Nanobody design against UPF0251 protein SAMN02745220_03821

The target was UPF0251 protein SAMN02745220_03821 from Desulfocapsaceae, possibly a single domain of it: MSPRPKKQRNCEGSFCGQAYKPTGTPLKDLKQIELHRDELEALRLCDSEGLTQEEAGARMGVSRGTIQRILTVARKKTSTSLARGYAIIFVSDEE

The starting binder was this nanobody, with both chains numbered sequentially: QVQLQESGGGLVQPGGSLRLSCAASGLTSRYYSMSWYRQAPGKERELVATTSTFFGETQYADSVKGRFTISRDNAKNTVSLQMNSLKPEDTAVYYCNLYRFGFIDDDDYWGQGTQVTVSS

Here is the predicted structure of the unmutated complex.
């Protein structure tokens, strides 16, 4: 029983391992920023679907303050990737 | 496929206590929350309590704080709601919900509901 969560190639049946990147440059030649599943979920709920942080917290099982902390990191990662031309790699640390 | 099995509802006098349980099977990820919702006749479904295994946090509706306690048994993948100091206003069908975080597909799973009636 090999641990899968330590290797990016062990993701299954999800968005995991997919990337958003600039066109015209192979992924191997780009700096990569990992966006975790909880970070993407918080962005989706709050910034794409327009939920309040309290509503997103109710769904994710956490306080509004925890949502704010996750969003701060997630927004920095995504904005930096867009501004600097990095690839965004979607990752999960589950088995 | 995630499946939820609820138990523990019933009839109780005001001031009494009940304990609801919800057992989850088919879980493949720790990226989820489990919650209890309730719906009284003619009213919208409302959140009662929620817990996240991934974050280790719990949250409660203001109307139940201090009276209800949500807890999780990781060994059994079971979430329980201890309901103390019950009031007639707590009468409702109580639903277990599992919300799975997803990159593409987000899934809500709902139990069938269990009736809680608080009446003299």

All structures and outcomes here were predicted by computer, and none has been tested experimentally.

Round 1 changed the binder's Tyr31 to Glu, Ser52 to Arg, Phe55 to Leu and Glu57 to Met, and scored far below the starting design. No reliable pose emerged. In CDR1, Tyr31 had lain against target Arg37 and hydrogen-bonded to Asp93. The other three, in CDR2, had gripped the target between Met60 and Ile70, with Ser52 and Glu57 bonding to its backbone. A long arginine may not fit where serine did, and methionine cannot replace glutamate's hydrogen bonds, but no single cause was isolated.

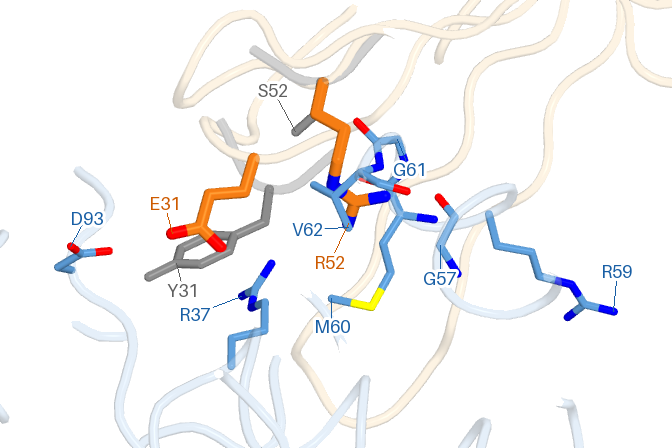
Binder Tyr31 to Glu and Ser52 to Arg, laid onto the earlier pose, with old side chains gray, new ones orange and target residues, including Arg37, Met60, Gly61 and Asp93, blue. Only one of the repeated predictions is pictured each time, with dashes for its possible hydrogen bonds; the text follows the consensus of the predictions, so the two can differ.

In round 2, Ser33 to Leu and Gln59 to Trp also scored far below the start, with no dependable pose. The binder's Ser33 had hydrogen-bonded to the backbone of target Arg59 and touched Met60, while its Gln59 had rested on target Val62 and Ser63. Both replacements were larger and greasier, so crowding or the missing serine hydroxyl could have been responsible.

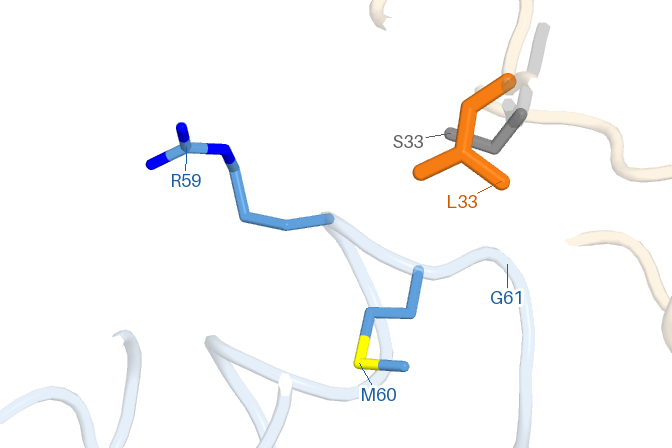
Binder Ser33 to Leu beside target Arg59, Met60 and Gly61.

Round 3 paired Phe54 to Ala with Tyr99 to Phe and scored level with the start, which remained the running best. Ala54 gave up the ring's contact with target Asp38. In CDR3, Phe99 lost tyrosine's hydrogen bonds to target Glu41 and Arg44, but still lay against Glu41 and Arg59 and added Leu45. Neither the ring at 54 nor the hydroxyl at 99 appeared essential.

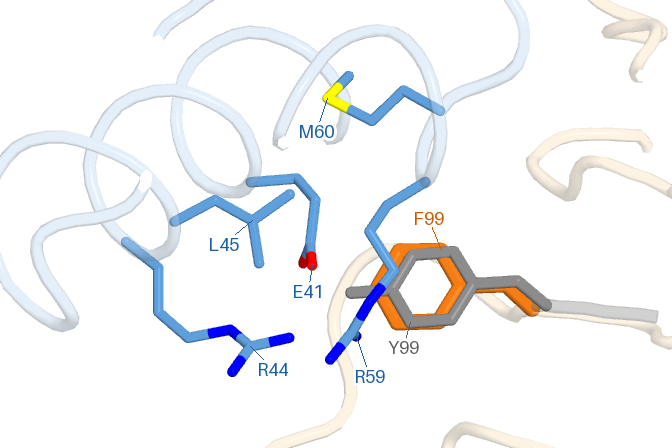
Binder Tyr99 to Phe among target Glu41, Arg44, Leu45 and Arg59.

Arg30 to His and Phe101 to Asp, in round 4, scored far below the running best. The complex could not be placed with confidence. Arg30 had only grazed target Asp93 and Glu94, whereas Phe101 had been seated against Arg37, Glu41 and Met60. Aspartate at 101 was the likelier culprit, since it removed a broad nonpolar surface and would bring a negative charge near target Glu41.

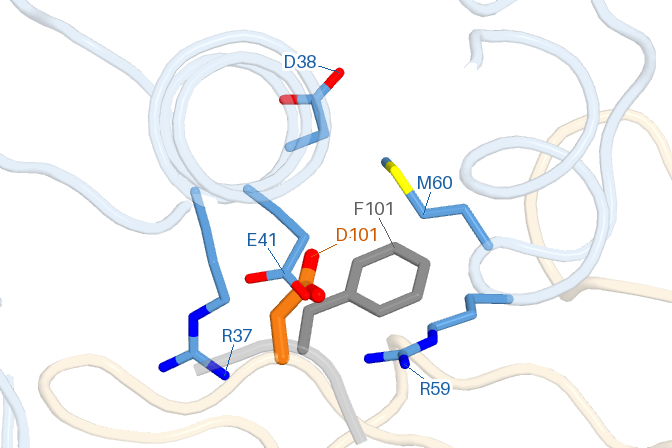
Binder Phe101 to Asp, laid onto the earlier pose, near target Arg37, Asp38, Glu41 and Met60.

Round 5 combined Phe54 to Arg, Phe101 to Trp, Phe103 to Ile and Asp105 to Gly, and scored above the running best. Arg54 turned a simple contact with target Asp38 into a salt bridge, a natural match for that acid. Trp101 stayed on target Glu41 and Met60, reached Asp38 and made a backbone hydrogen bond to Arg37. Ile103 kept the hydrophobic patch of target Phe15, Leu40 and Phe90, while position 105 had no lasting contact before or after. The binder's Asp108 also gained a salt bridge to target Arg59. The credit could not be divided, and all four mutations were carried forward.

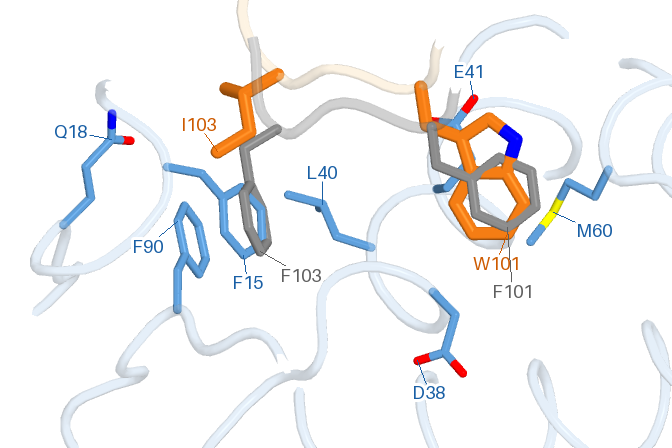
Binder Phe103 to Ile and Phe101 to Trp with target Phe15, Asp38, Leu40, Glu41, Met60 and Phe90.

Round 6 tried Tyr31 to Asp, Thr50 to Asn, Ser52 to Lys and Asp108 to Asn, which together scored below the running best. Asp31 formed a salt bridge with target Arg37, but the other sites all lost something. Asn50 lacked threonine's hydrogen bond to the backbone of target Ala58, Lys52 no longer touched Gly61, and neutral Asn108 dropped the salt bridge to Arg59. The new charge pair apparently did not make up for these losses.

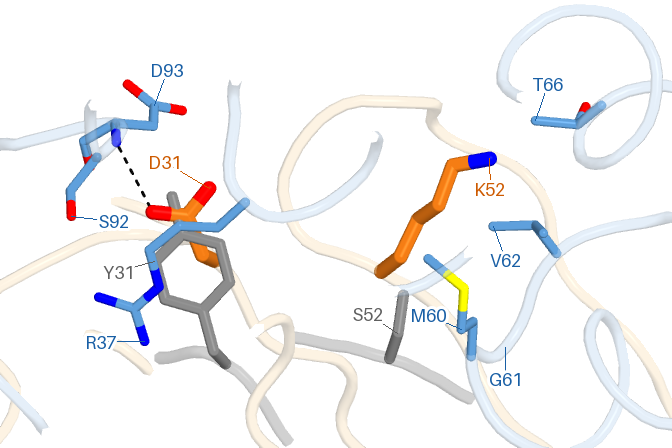
Binder Tyr31 to Asp and Ser52 to Lys near target Arg37, Met60, Gly61 and Asp93.

With Ser29 to Ile and Asp108 to Ser, round 7 scored far below the running best. Ser29 had only brushed target Arg37, and isoleucine found no stable partner. Ser108 gave up the salt bridge to target Arg59. Elsewhere, the binder's Tyr31 lost its hold on target Arg37, Ser92 and Asp93, and its Arg100 came close to the like charge of Arg37. The size of the drop may have reflected this wider disturbance as well as the missing acid.

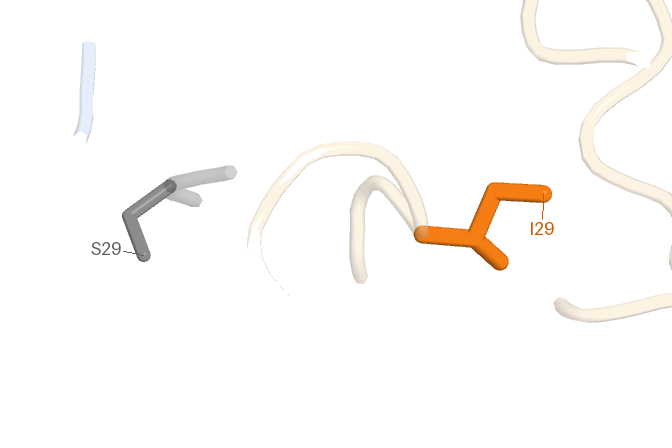
Binder Ser29 to Ile, with the old binder laid onto the new pose and no target residue near enough to be drawn.

Round 8 brought Ser52 to Asn, Phe55 to Leu, Thr58 to Ser and Tyr99 to Leu, and scored about even with the running best, so none was kept. The pose shifted. Asn52 added a hydrogen bond to the backbone of target Met60 and a contact with Val62. Leu55 only skimmed target Val62 and Thr66, where phenylalanine had packed, and position 58 stayed marginal. Leu99 still touched target Arg59 but lost the hydrogen bonds to Glu41 and Arg44. Gains and losses may have cancelled.

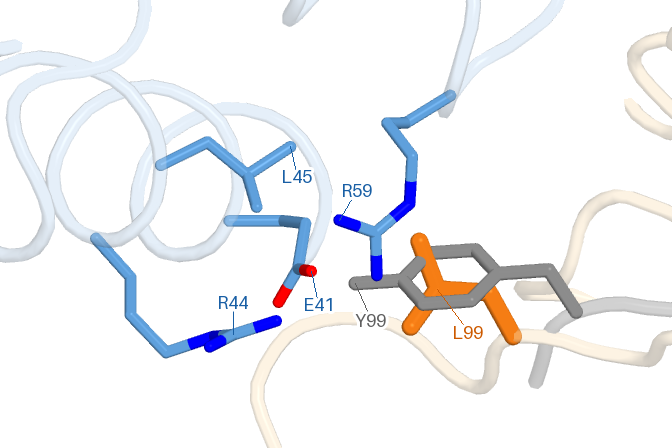
Binder Tyr99 to Leu beside target Glu41, Arg44, Leu45 and Arg59.

In round 9, Arg54 to Leu and Ile103 to Phe scored below the running best. Leu54 touched target Asp38 but could not pair with its charge. The restored Phe103 kept target Phe15 and Leu40 and added Gly13 and Ser14, but left Phe90. The binder's Thr50 also lost target Ala58. The result suggested that arginine at 54, isoleucine at 103 or both had contributed in round 5.

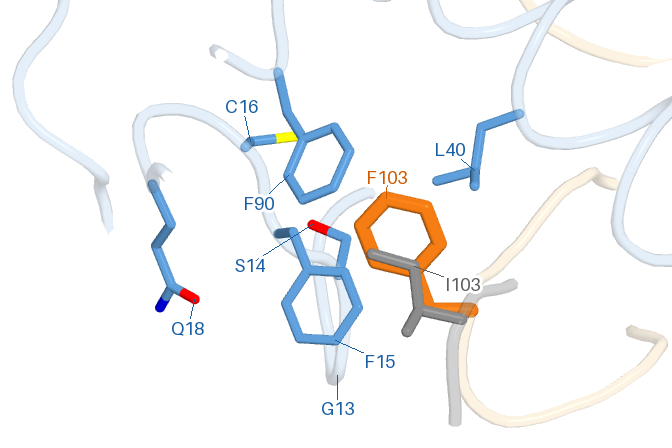
Binder Ile103 to Phe with target Gly13, Ser14, Phe15, Leu40 and Phe90.

Round 10 changed Thr28 to Tyr, Ser29 to Lys, Thr51 to Ser and Gly102 to Trp. It scored far below the running best and yielded no trustworthy pose. All four original residues had made only glancing contact, Gly102 with target Arg37, Glu41 and Arg44. The old contacts therefore did not explain the drop, though altered loop shapes might have played a part.

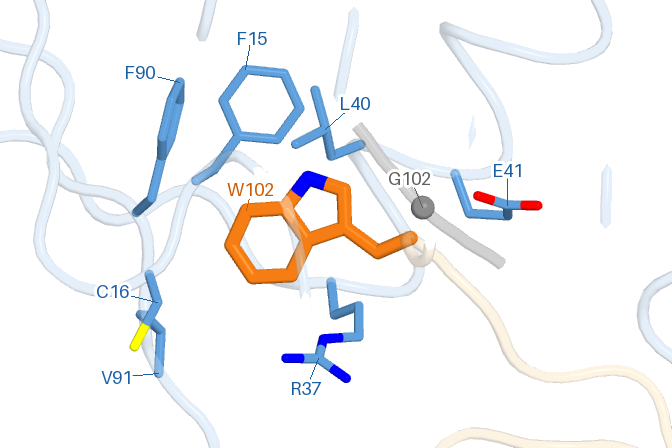
Binder Gly102 to Trp near target Phe15, Arg37, Leu40, Glu41 and Phe90.

Phe55 to Ile and Ile104 to Phe made up round 11, which scored far above the running best. Ile55 kept only target Val62, giving up phenylalanine's contacts with Asp38, Thr66 and Ile70. Position 104 went from barely reaching target Ser14 to lying against Gln18, Tyr20 and Phe90, strand residues whose aromatic rings suit a phenylalanine. That new packing was the more plausible source of the gain, although neither mutation was tested alone. Both were carried forward.

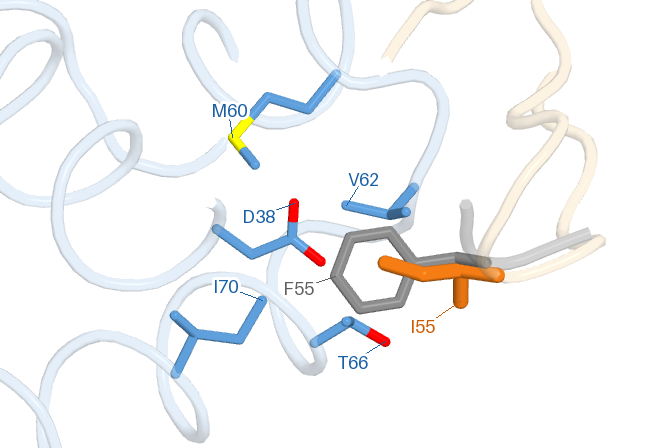
Binder Phe55 to Ile with target Asp38, Val62, Thr66 and Ile70.

Round 12, Ser35 to Asn with Gly102 to Tyr, scored on a par with the running best and was not kept. Position 35 remained at the fringe of target Ala58. Tyr102 made a backbone hydrogen bond to target Arg44, where glycine had only grazed Arg37, while the binder's Thr50 lost contact with target Gly61. Position 102 could evidently hold a ring, so bulk there was not a sufficient explanation for round 10.

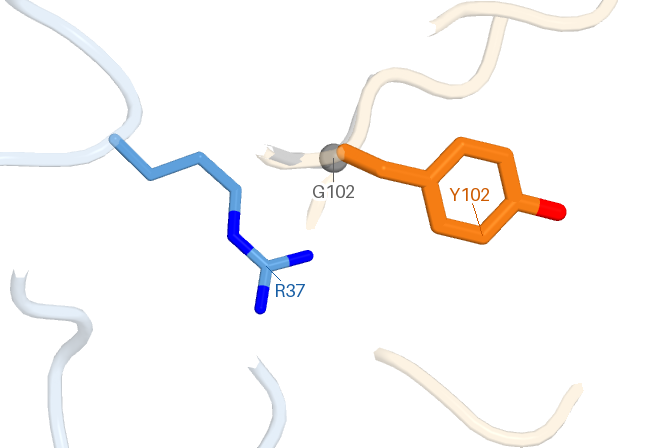
Binder Gly102 to Tyr beside target Arg37.

Round 13 introduced Tyr31 to Val, Thr50 to Ala, Ser52 to Leu and Ile55 to Ser, and scored far below the running best. No convincing pose was found. Tyr31 had spanned target Arg37, Asp38 and Ser92, which valine is probably too short to do. Thr50 and Ser52 had hydrogen-bonded to the backbone of target Ala58 and Gly61, and Ile55 had covered Val62. The mutations put nonpolar groups by that backbone and a polar one by the valine, plausibly a mismatch in both places.

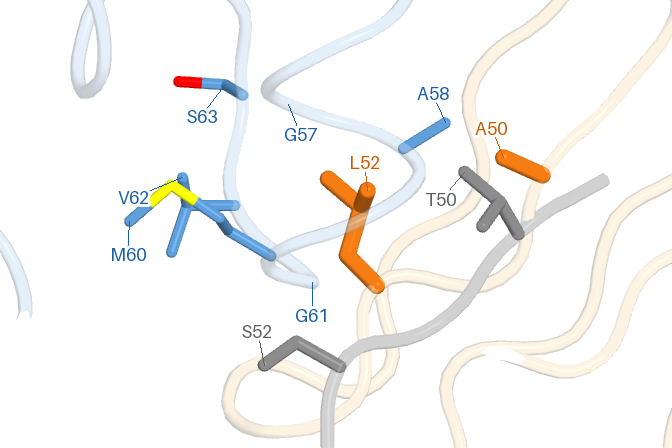
Binder Ser52 to Leu and Thr50 to Ala along target Ala58, Met60, Gly61 and Val62.

In round 14, Arg30 to Lys and Trp101 to Phe scored far below the running best, conservative as both were. Arg30 had held target Glu95 through packing and a backbone hydrogen bond, and lysine made no lasting contact. Phe101 stayed on target Glu41 and Met60 but lost the hydrogen bond to Asp38, having no ring NH to donate. The binder's Ile103 and Phe104 both came off target Phe90, which suggested that the larger ring had helped to position CDR3, though Lys30 may have shared the blame.

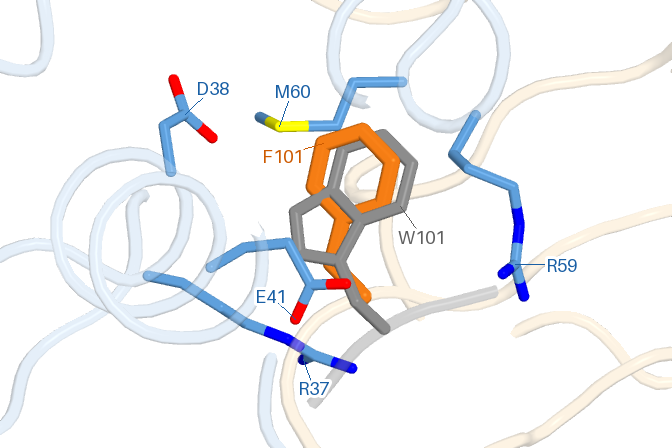
Binder Trp101 to Phe among target Arg37, Asp38, Glu41 and Met60.

Round 15 joined Ser52 to Asn with Gly102 to Tyr and scored above the running best. Asn52 kept serine's contacts with target Gly61, added a hydrogen bond to the backbone of Met60 and reached Val62, as suits a short amide beside exposed backbone. Tyr102 lay against target Asn10 and made a backbone hydrogen bond to Arg44. The binder's Gly105 also bonded to target Arg44, and its Asp108 again paired with Arg59. Each mutation had appeared earlier in a level-scoring round, so their value seemed to depend on the accompanying changes. Both were carried forward.

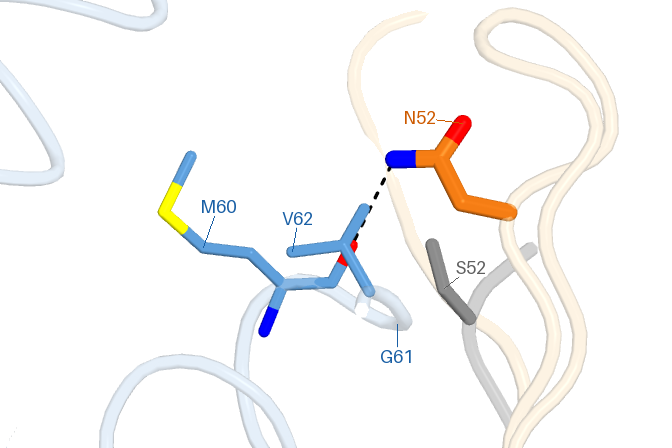
Binder Ser52 to Asn against target Met60, Gly61 and Val62.

Round 16 changed Asn52 to Ala and Trp101 to Lys, scoring far below the running best. The prediction settled on no reliable pose. Alanine removed the amide beside the backbone of target Met60. Lysine might have paired with target Asp38 or Glu41, but it lacked the flat ring that had covered Arg37, Glu41 and Met60. Either loss could have mattered.

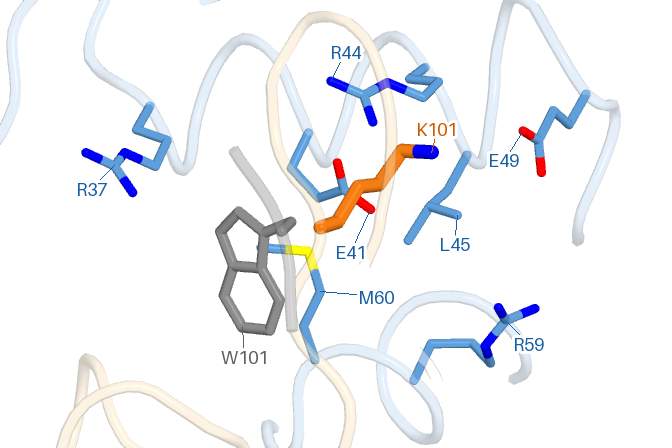
Binder Trp101 to Lys, laid onto the earlier pose, near target Arg37, Glu41, Arg44 and Met60.

The best design overall was that of round 15, which scored far above the start and had a confidently predicted interface. It carried Asn52, Arg54, Ile55, Trp101, Tyr102, Ile103, Phe104 and Gly105, in this sequence: QVQLQESGGGLVQPGGSLRLSCAASGLTSRYYSMSWYRQAPGKERELVATTNTRIGETQYADSVKGRFTISRDNAKNTVSLQMNSLKPEDTAVYYCNLYRWYIFGDDDYWGQGTQVTVSS

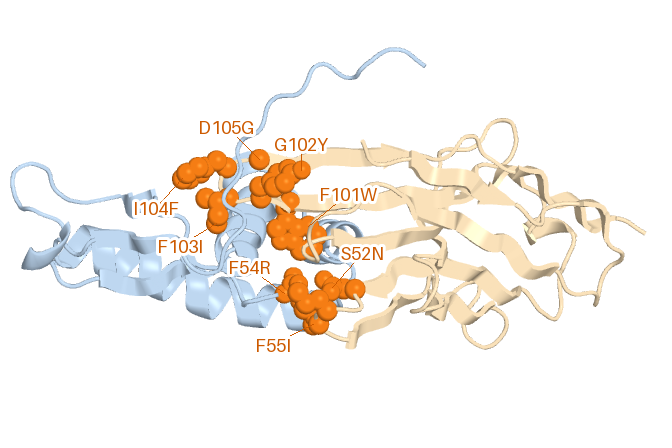
The whole final complex, with the target pale blue, the binder pale orange and side chains that differ from the start as orange spheres.

The predictions favored a binder whose CDR3 covered the target's nonpolar surfaces: tryptophan at 101 against Arg37, Glu41 and Met60, and isoleucine at 103 with phenylalanine at 104 around Phe90 and Tyr20. Along the target backbone from Ala58 to Gly61, they favored small polar side chains, namely the binder's Ser33, Thr50 and Asn52, with a hydrophobic residue at 55 on target Val62. Tyrosine at 31 bridged target Arg37 and Asp93, arginine at 54 paired with target Asp38 and Asp93, and aspartate at 108 met target Arg59. Binder position 99 tolerated phenylalanine or leucine, and 102 accepted tyrosine.

The predictions argued against charged residues at binder position 101, long basic or nonpolar ones at 52, and replacing Arg30, Tyr31 or Asp108. Every round changed several residues at once, so these preferences were inferred from combinations, and any gain in affinity remained a prediction.